A tryptophan on a helix lies at the heart of this site on a DUF7661 domain-containing protein from Pseudomonas. Hydrophobic and acidic side chains surround it, and a neighboring loop offers backbone groups for hydrogen bonding. The binder is a 124-residue nanobody that meets this surface with all three of its binding loops, CDR1, CDR2 and CDR3.

Target sequence: MMIYDVFGKLLGVRKAGEHWQVFRVDTGEGKHSRMHEVVIPDFVTEGEIAAWLDDIYHESARGPHREVKRLQ

Starting nanobody sequence: QVQLQESGGGLVQPGSSLRLSCAASGFSFEYRYMHWVRQAPGKGPEWVSSIGGRGRFINYATSVKGRFSISRDNPSKTLYLQMNSLRPEDSAVYYCARNKYKSGSTDLEYLEYRGQGTQVTVSS

Modelled complex:
């Protein structure tokens, strides 16, 4: 599962078949909560996911130097 | 208080062009995926096109790809649909819609319609 730092929040993304699944990632022991309300379009590629998350969550940015970063 | 108001429709001949506009208010337009949806008489709604909040991640229905162009102007909170090479099959009421949440889904259940739509009629 790919992990992204989205303006201080950890989101996980994985591909299930032809669709993306998005998870809220706890810093605790391995519990990931499915975020059904966050829907990445199927045509978005793996390399574009960080940019897509930046667009959707940009209103949550704090300070001029923060951006969405892939951690794994 | 969310408002979406469509305009720019009309009666035109096949092969003509039209530009639709959607004036948005009551929400942070620049952070929402926006869509065009159309509904012909006696048919269910059909998704037409979508565009991400910063003008990226644009997509089209196969039936309109290459003929229609979606765009947005975030300062004026306006969504556009440029329709070229219009066909009788494009005749419908056109609505603009936003996604309900942090979503780029084109599934109609994730879309909100608030305007009356604008009628496009392509007839010889």

The structures and binding outcomes described here are predictions, with no laboratory measurement behind them. Residues are numbered sequentially along each chain, not by an antibody scheme.

At the start, the binder's Tyr33 and Phe57 both rest against that tryptophan, Trp52. Its Arg54 and Arg56 form salt bridges with target Asp55, while CDR3 reaches the target loop around Val39. Each step mutates the reference, the best design so far, and is judged against it.

The first step is Gly104Met, at a CDR3 glycine whose backbone hydrogen-bonds to that of target Val39. The calculation disfavors it. No reliable binding pose emerges, perhaps because two backbones so close together leave little room for a side chain.

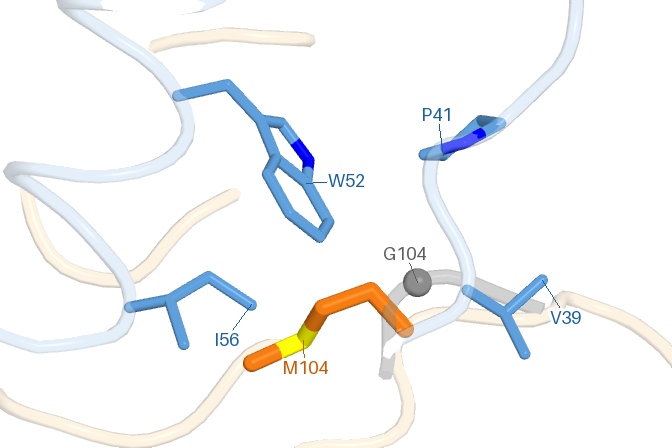
Gly104Met near target Val39, Pro41, Trp52 and Ile56, with the old residue in gray, the new in orange and the target's in blue. Only one of the repeated predictions is pictured each time, with dashes for its possible hydrogen bonds; only those that persist from model to model count as bonds in the text.

Tyr101Gly/Lys102Arg alters two CDR3 neighbors. The tyrosine touches target Glu37; the lysine lies against target Ile56 and Tyr57, hydrogen-bonds to the Ile56 backbone and pairs with Glu59. The combination is predicted to be neutral, and the reference stands. Arginine reproduces the lysine's contacts, while glycine makes no lasting ones.

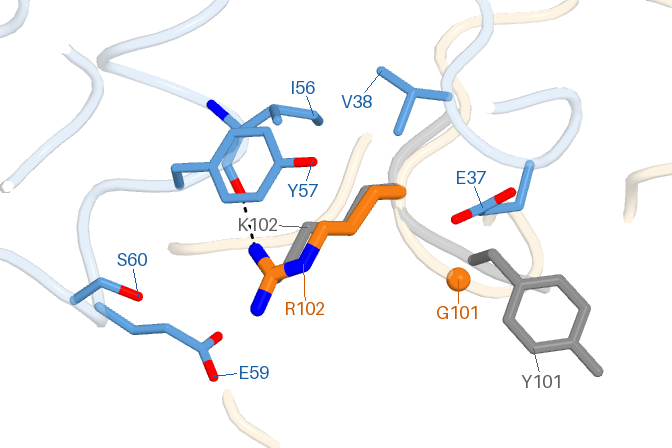
Tyr101Gly/Lys102Arg with target Glu37, Ile56, Tyr57 and Glu59.

Lys102Arg alone replaces the same lysine and leaves Tyr101 in place. It is favored by the calculation and enters the reference. The arginine keeps the contacts with target Ile56 and Tyr57, lacks the Glu59 salt bridge here, and adds packing on Val38 and a backbone hydrogen bond with Val39. Its longer side chain, with a flat guanidinium tip, may span helix and loop better.

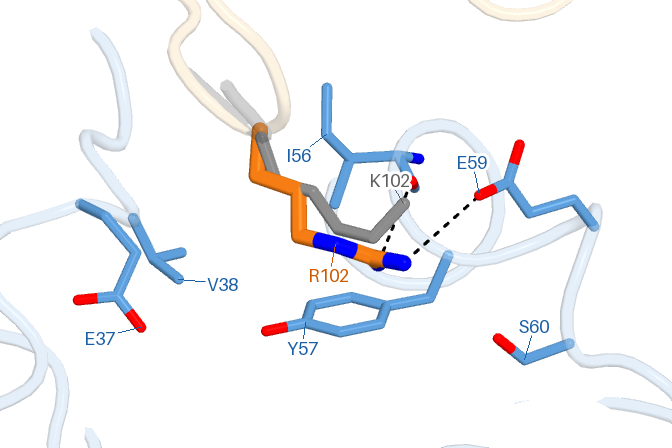
Lys102Arg among target Val38, Ile56, Tyr57 and Glu59.

In CDR2, Asn59Phe enlarges a residue that leans on target Phe43. The predicted effect is harmful. The new ring reaches target Phe43 and Val44, but the binder's Phe57 loses both, and Arg102 loses its backbone bond to target Val39. The two binder rings seem to compete for one surface.

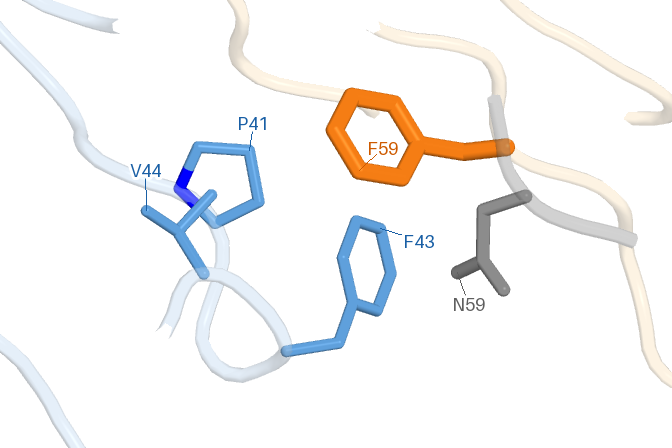
Asn59Phe beside target Pro41, Phe43 and Val44.

Asn59Val/Ser103Thr changes that asparagine together with a CDR3 serine resting on target Val39. This pair is disfavored, and the modelled complex is uncertain. Both new side chains branch close to the backbone and may fit awkwardly, but neither can be blamed individually.

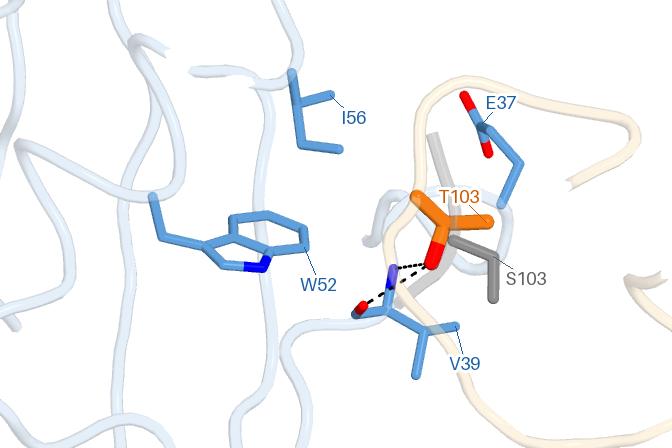
The Ser103Thr mutation near target Glu37, Val39, Trp52 and Ile56.

Ser103Trp puts a large aromatic group in place of the same serine beside target Val39. It is predicted to be harmful. Trp103 gains backbone bonds with target Glu37 and Val39 and packs against Ile56, while Arg102 gives up Ile56 and its own bond to Val39. The added contacts apparently come at a neighbor's expense.

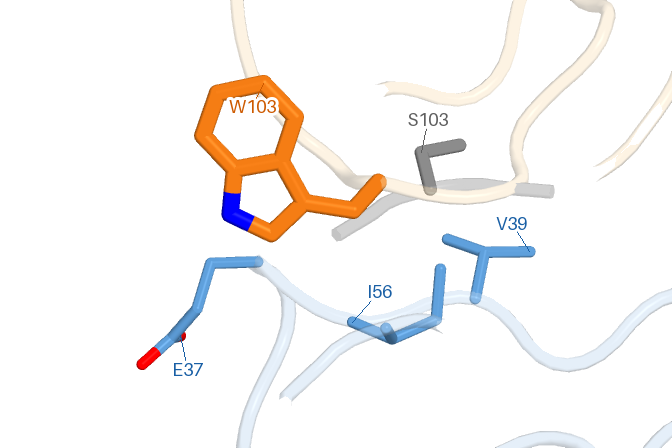
Ser103Trp with target Glu37, Val39 and Ile56.

Asn59Asp gives a negative charge to the residue touching target Phe43. The calculation is indifferent, so asparagine stays. Aspartate has nearly the same shape and makes the same contact, which suggests that size matters more than charge here.

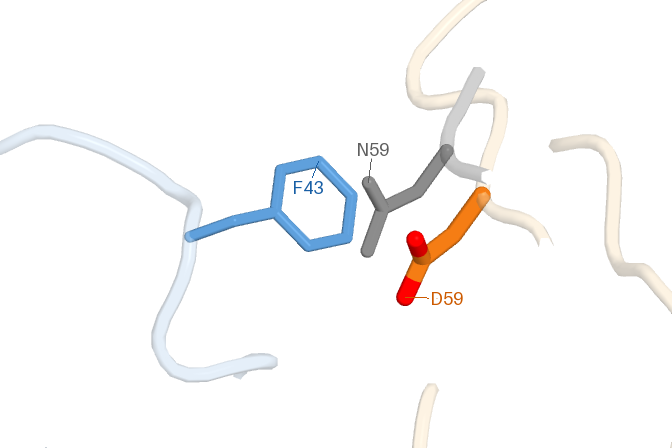
Asn59Asp next to target Phe43.

Ser28Thr/Tyr101Gly replaces a CDR1 serine with no stable target contact and a tyrosine that now only grazes target Glu37. The step is predicted to be harmless, but brings no gain and is not kept. Neither new residue engages the target, and the tyrosine ring seems to contribute little in this setting.

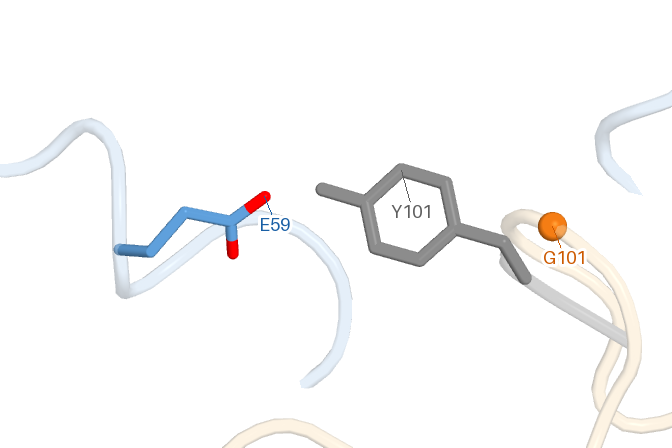
The Tyr101Gly mutation near target Glu59.

Phe57Asn substitutes a small amide for the CDR2 ring lying among target Phe43, Val44, Glu48, Ala51 and Trp52. The calculation strongly disfavors it and finds no dependable pose. Asparagine probably cannot cover this broad, largely nonpolar patch.

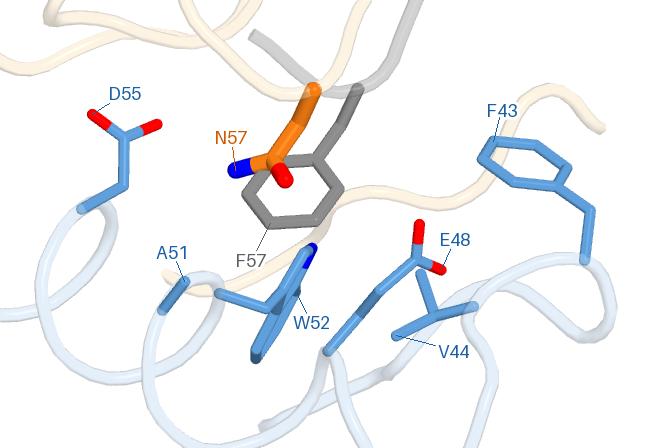
Phe57Asn among target Phe43, Val44, Glu48, Ala51 and Trp52.

Gly104Ile returns to the glycine bonded to the backbone of target Val39. The predicted harm is large. As with methionine, the binder cannot be placed with confidence. Either crowding or a backbone conformation that suits glycine would account for both results.

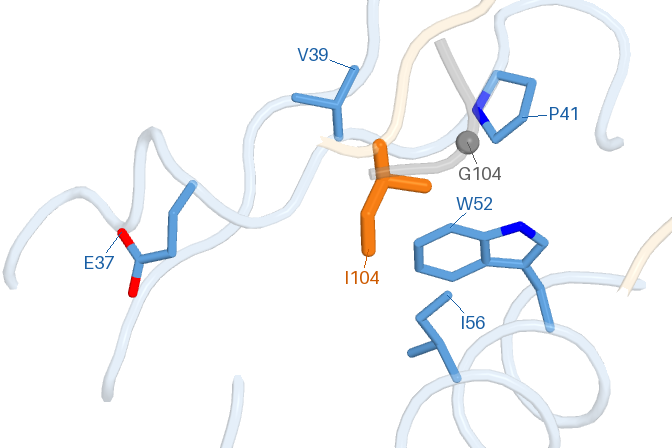
Gly104Ile, laid onto the earlier design's pose, near target Val39, Pro41, Trp52 and Ile56.

Gly53Pro changes a CDR2 residue that has no persistent contact with the target. The calculation strongly favors it, and it joins Arg102 in the reference. Proline settles against target Ile56, although Arg102 loses its hydrogen bond to that residue's backbone. The ring plausibly adds nonpolar contact while stiffening the loop in a useful shape.

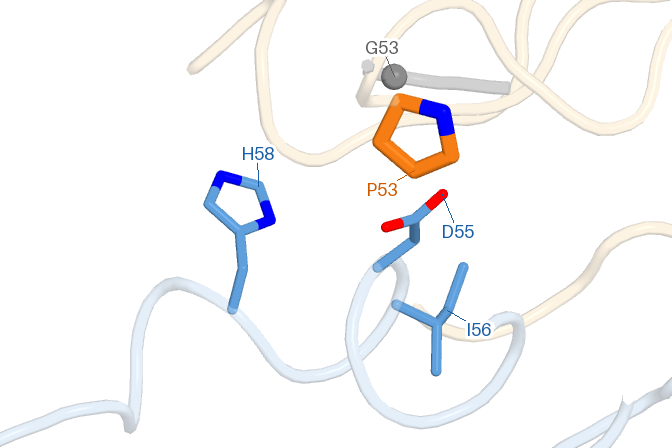
Gly53Pro beside target Asp55, Ile56 and His58.

Next door, Arg54His replaces an arginine that, in this reference, lies against target Asp55 and His58. It is predicted to be very harmful. Histidine keeps both contacts and hydrogen-bonds to Asp55, and the binder's Pro53 and Arg56 gain contacts too, so the contacts do not explain the loss. A shorter, mostly neutral side chain may be a poorer match for this acidic stretch.

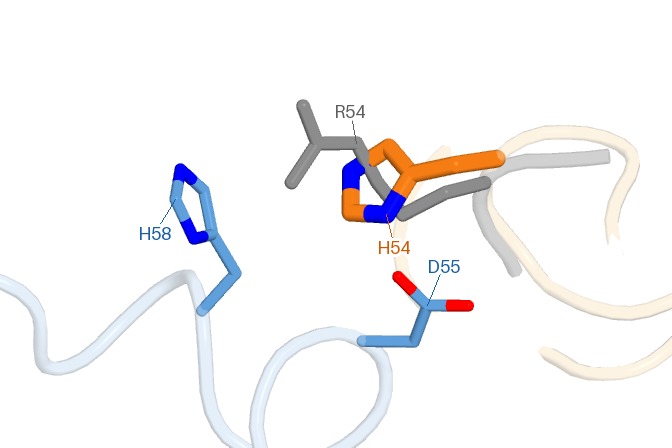
Arg54His with target Asp55 and His58.

Tyr101Gly/Arg102Lys removes a tyrosine now hydrogen-bonded to target Glu59 and an arginine engaging target Val39, Ile56, Tyr57 and Glu59. The calculation disfavors the pair. Glycine loses touch with the target, whereas lysine retains all the arginine's partners. The result fits the earlier preference for arginine, but either mutation could contribute.

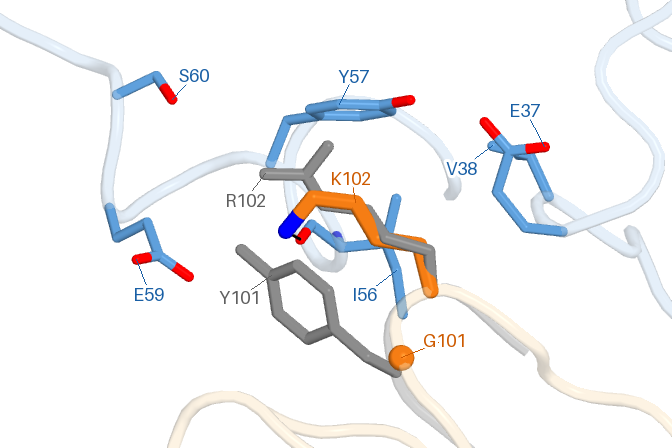
Tyr101Gly/Arg102Lys with target Val38, Ile56, Tyr57 and Glu59.

Tyr101Phe/Thr106Glu takes the hydroxyl from that tyrosine beside target Glu59 and replaces a CDR3 threonine that has no regular target partner. Predicted to be helpful, both mutations pass into the reference. Phe101 only brushes target Glu37 and Glu59, and Glu106 just reaches Pro41 and Phe43. Such light contacts neither explain the gain nor show which mutation supplies it.

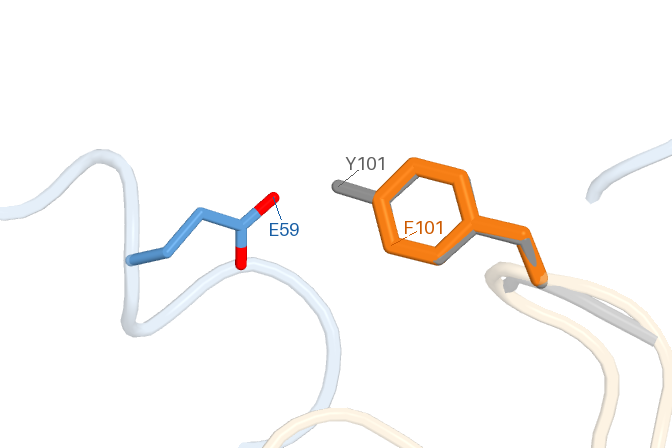
The Tyr101Phe mutation near target Glu59.

Arg32Lys exchanges one positive side chain for another at a CDR1 position without sustained target contact. It is heavily disfavored by the calculation. Lysine likewise stays clear of the target, and the contacts gained by the binder's Phe57, Phe101 and Arg102 offer no explanation. Arginine may support the nanobody's own loop structure.

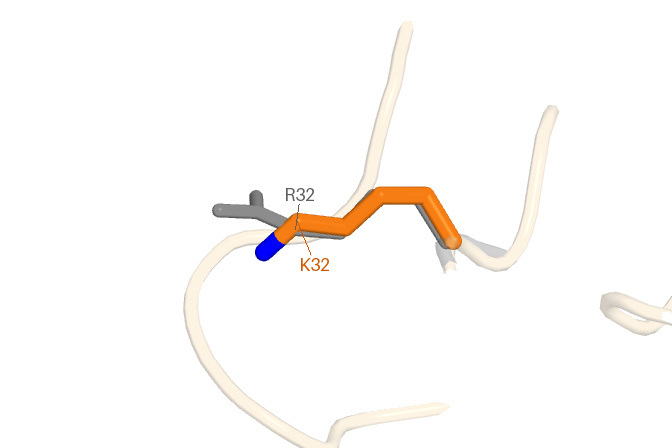
Arg32Lys, with no target residue close enough to be drawn.

Ser105Asn lengthens a CDR3 side chain that sits against target Val39. The prediction is of severe harm. Asparagine still touches Val39, but the binder's Arg102 loses its backbone bond to that residue and Tyr110 its packing there. The extra bulk probably shifts CDR3 along the target loop.

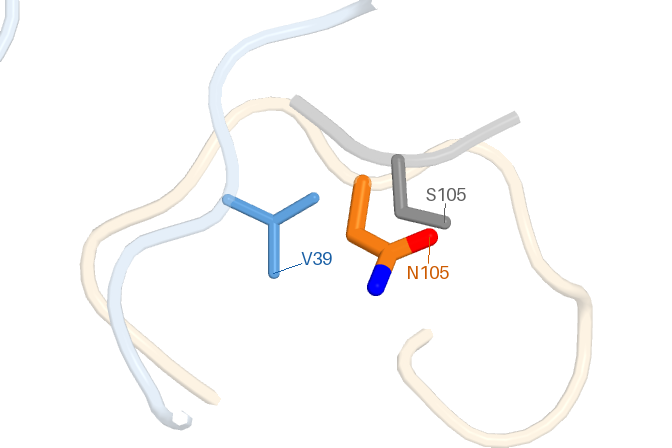
Ser105Asn beside target Val39.

Phe57Leu puts an aliphatic side chain in place of the ring touching target Phe43, Glu48, Ala51 and Trp52. The calculation disfavors it by a wide margin. Leucine reaches only Glu48 and Trp52, and new contacts from the binder's Pro53 and Arg56 do not compensate. Taken with the asparagine variant, this suggests that the patch needs the breadth of a ring as well as hydrophobicity.

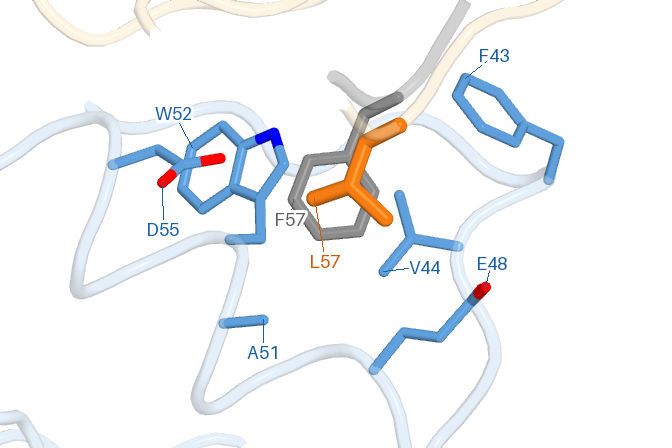
Phe57Leu among target Phe43, Glu48, Ala51 and Trp52.

The best design of the series carries Gly53Pro/Tyr101Phe/Lys102Arg/Thr106Glu. The calculation favors it greatly over the start and models its interface with confidence.

Final nanobody sequence: QVQLQESGGGLVQPGSSLRLSCAASGFSFEYRYMHWVRQAPGKGPEWVSSIGPRGRFINYATSVKGRFSISRDNPSKTLYLQMNSLRPEDSAVYYCARNKFRSGSEDLEYLEYRGQGTQVTVSS

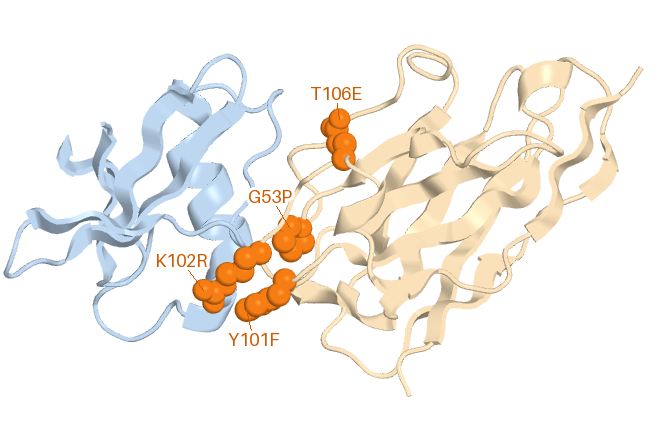
The whole final complex, with the target in pale blue, the binder in pale orange and the side chains that differ from the start as orange spheres.

The predictions favor a binder that holds this target's helical surface and its loop together. On the helical side, they call for a broad aromatic ring at binder position 57, between target Phe43 and Trp52, and a proline at 53 against Ile56. The binder's Tyr33, which was not varied, also covers Trp52 and Ile56. Arginines at 54, 56 and 102 meet the target's acidic Asp54, Asp55 and Glu59, and arginine is preferred to histidine at 54 and to lysine at 102.

Along the target loop, the predictions favor a close approach to Val39, with backbone hydrogen bonds from binder positions 102 and 104 and small residues at Ser103, Gly104 and Ser105. Position 59 suits a compact asparagine or aspartate, and 101 appears more tolerant, with phenylalanine there favored in the company of Glu106. The changes to avoid are added bulk at 103 to 105, a competing ring at 59, a smaller side chain at 57, and lysine for Arg32, which seems to matter even without a steady contact with the target.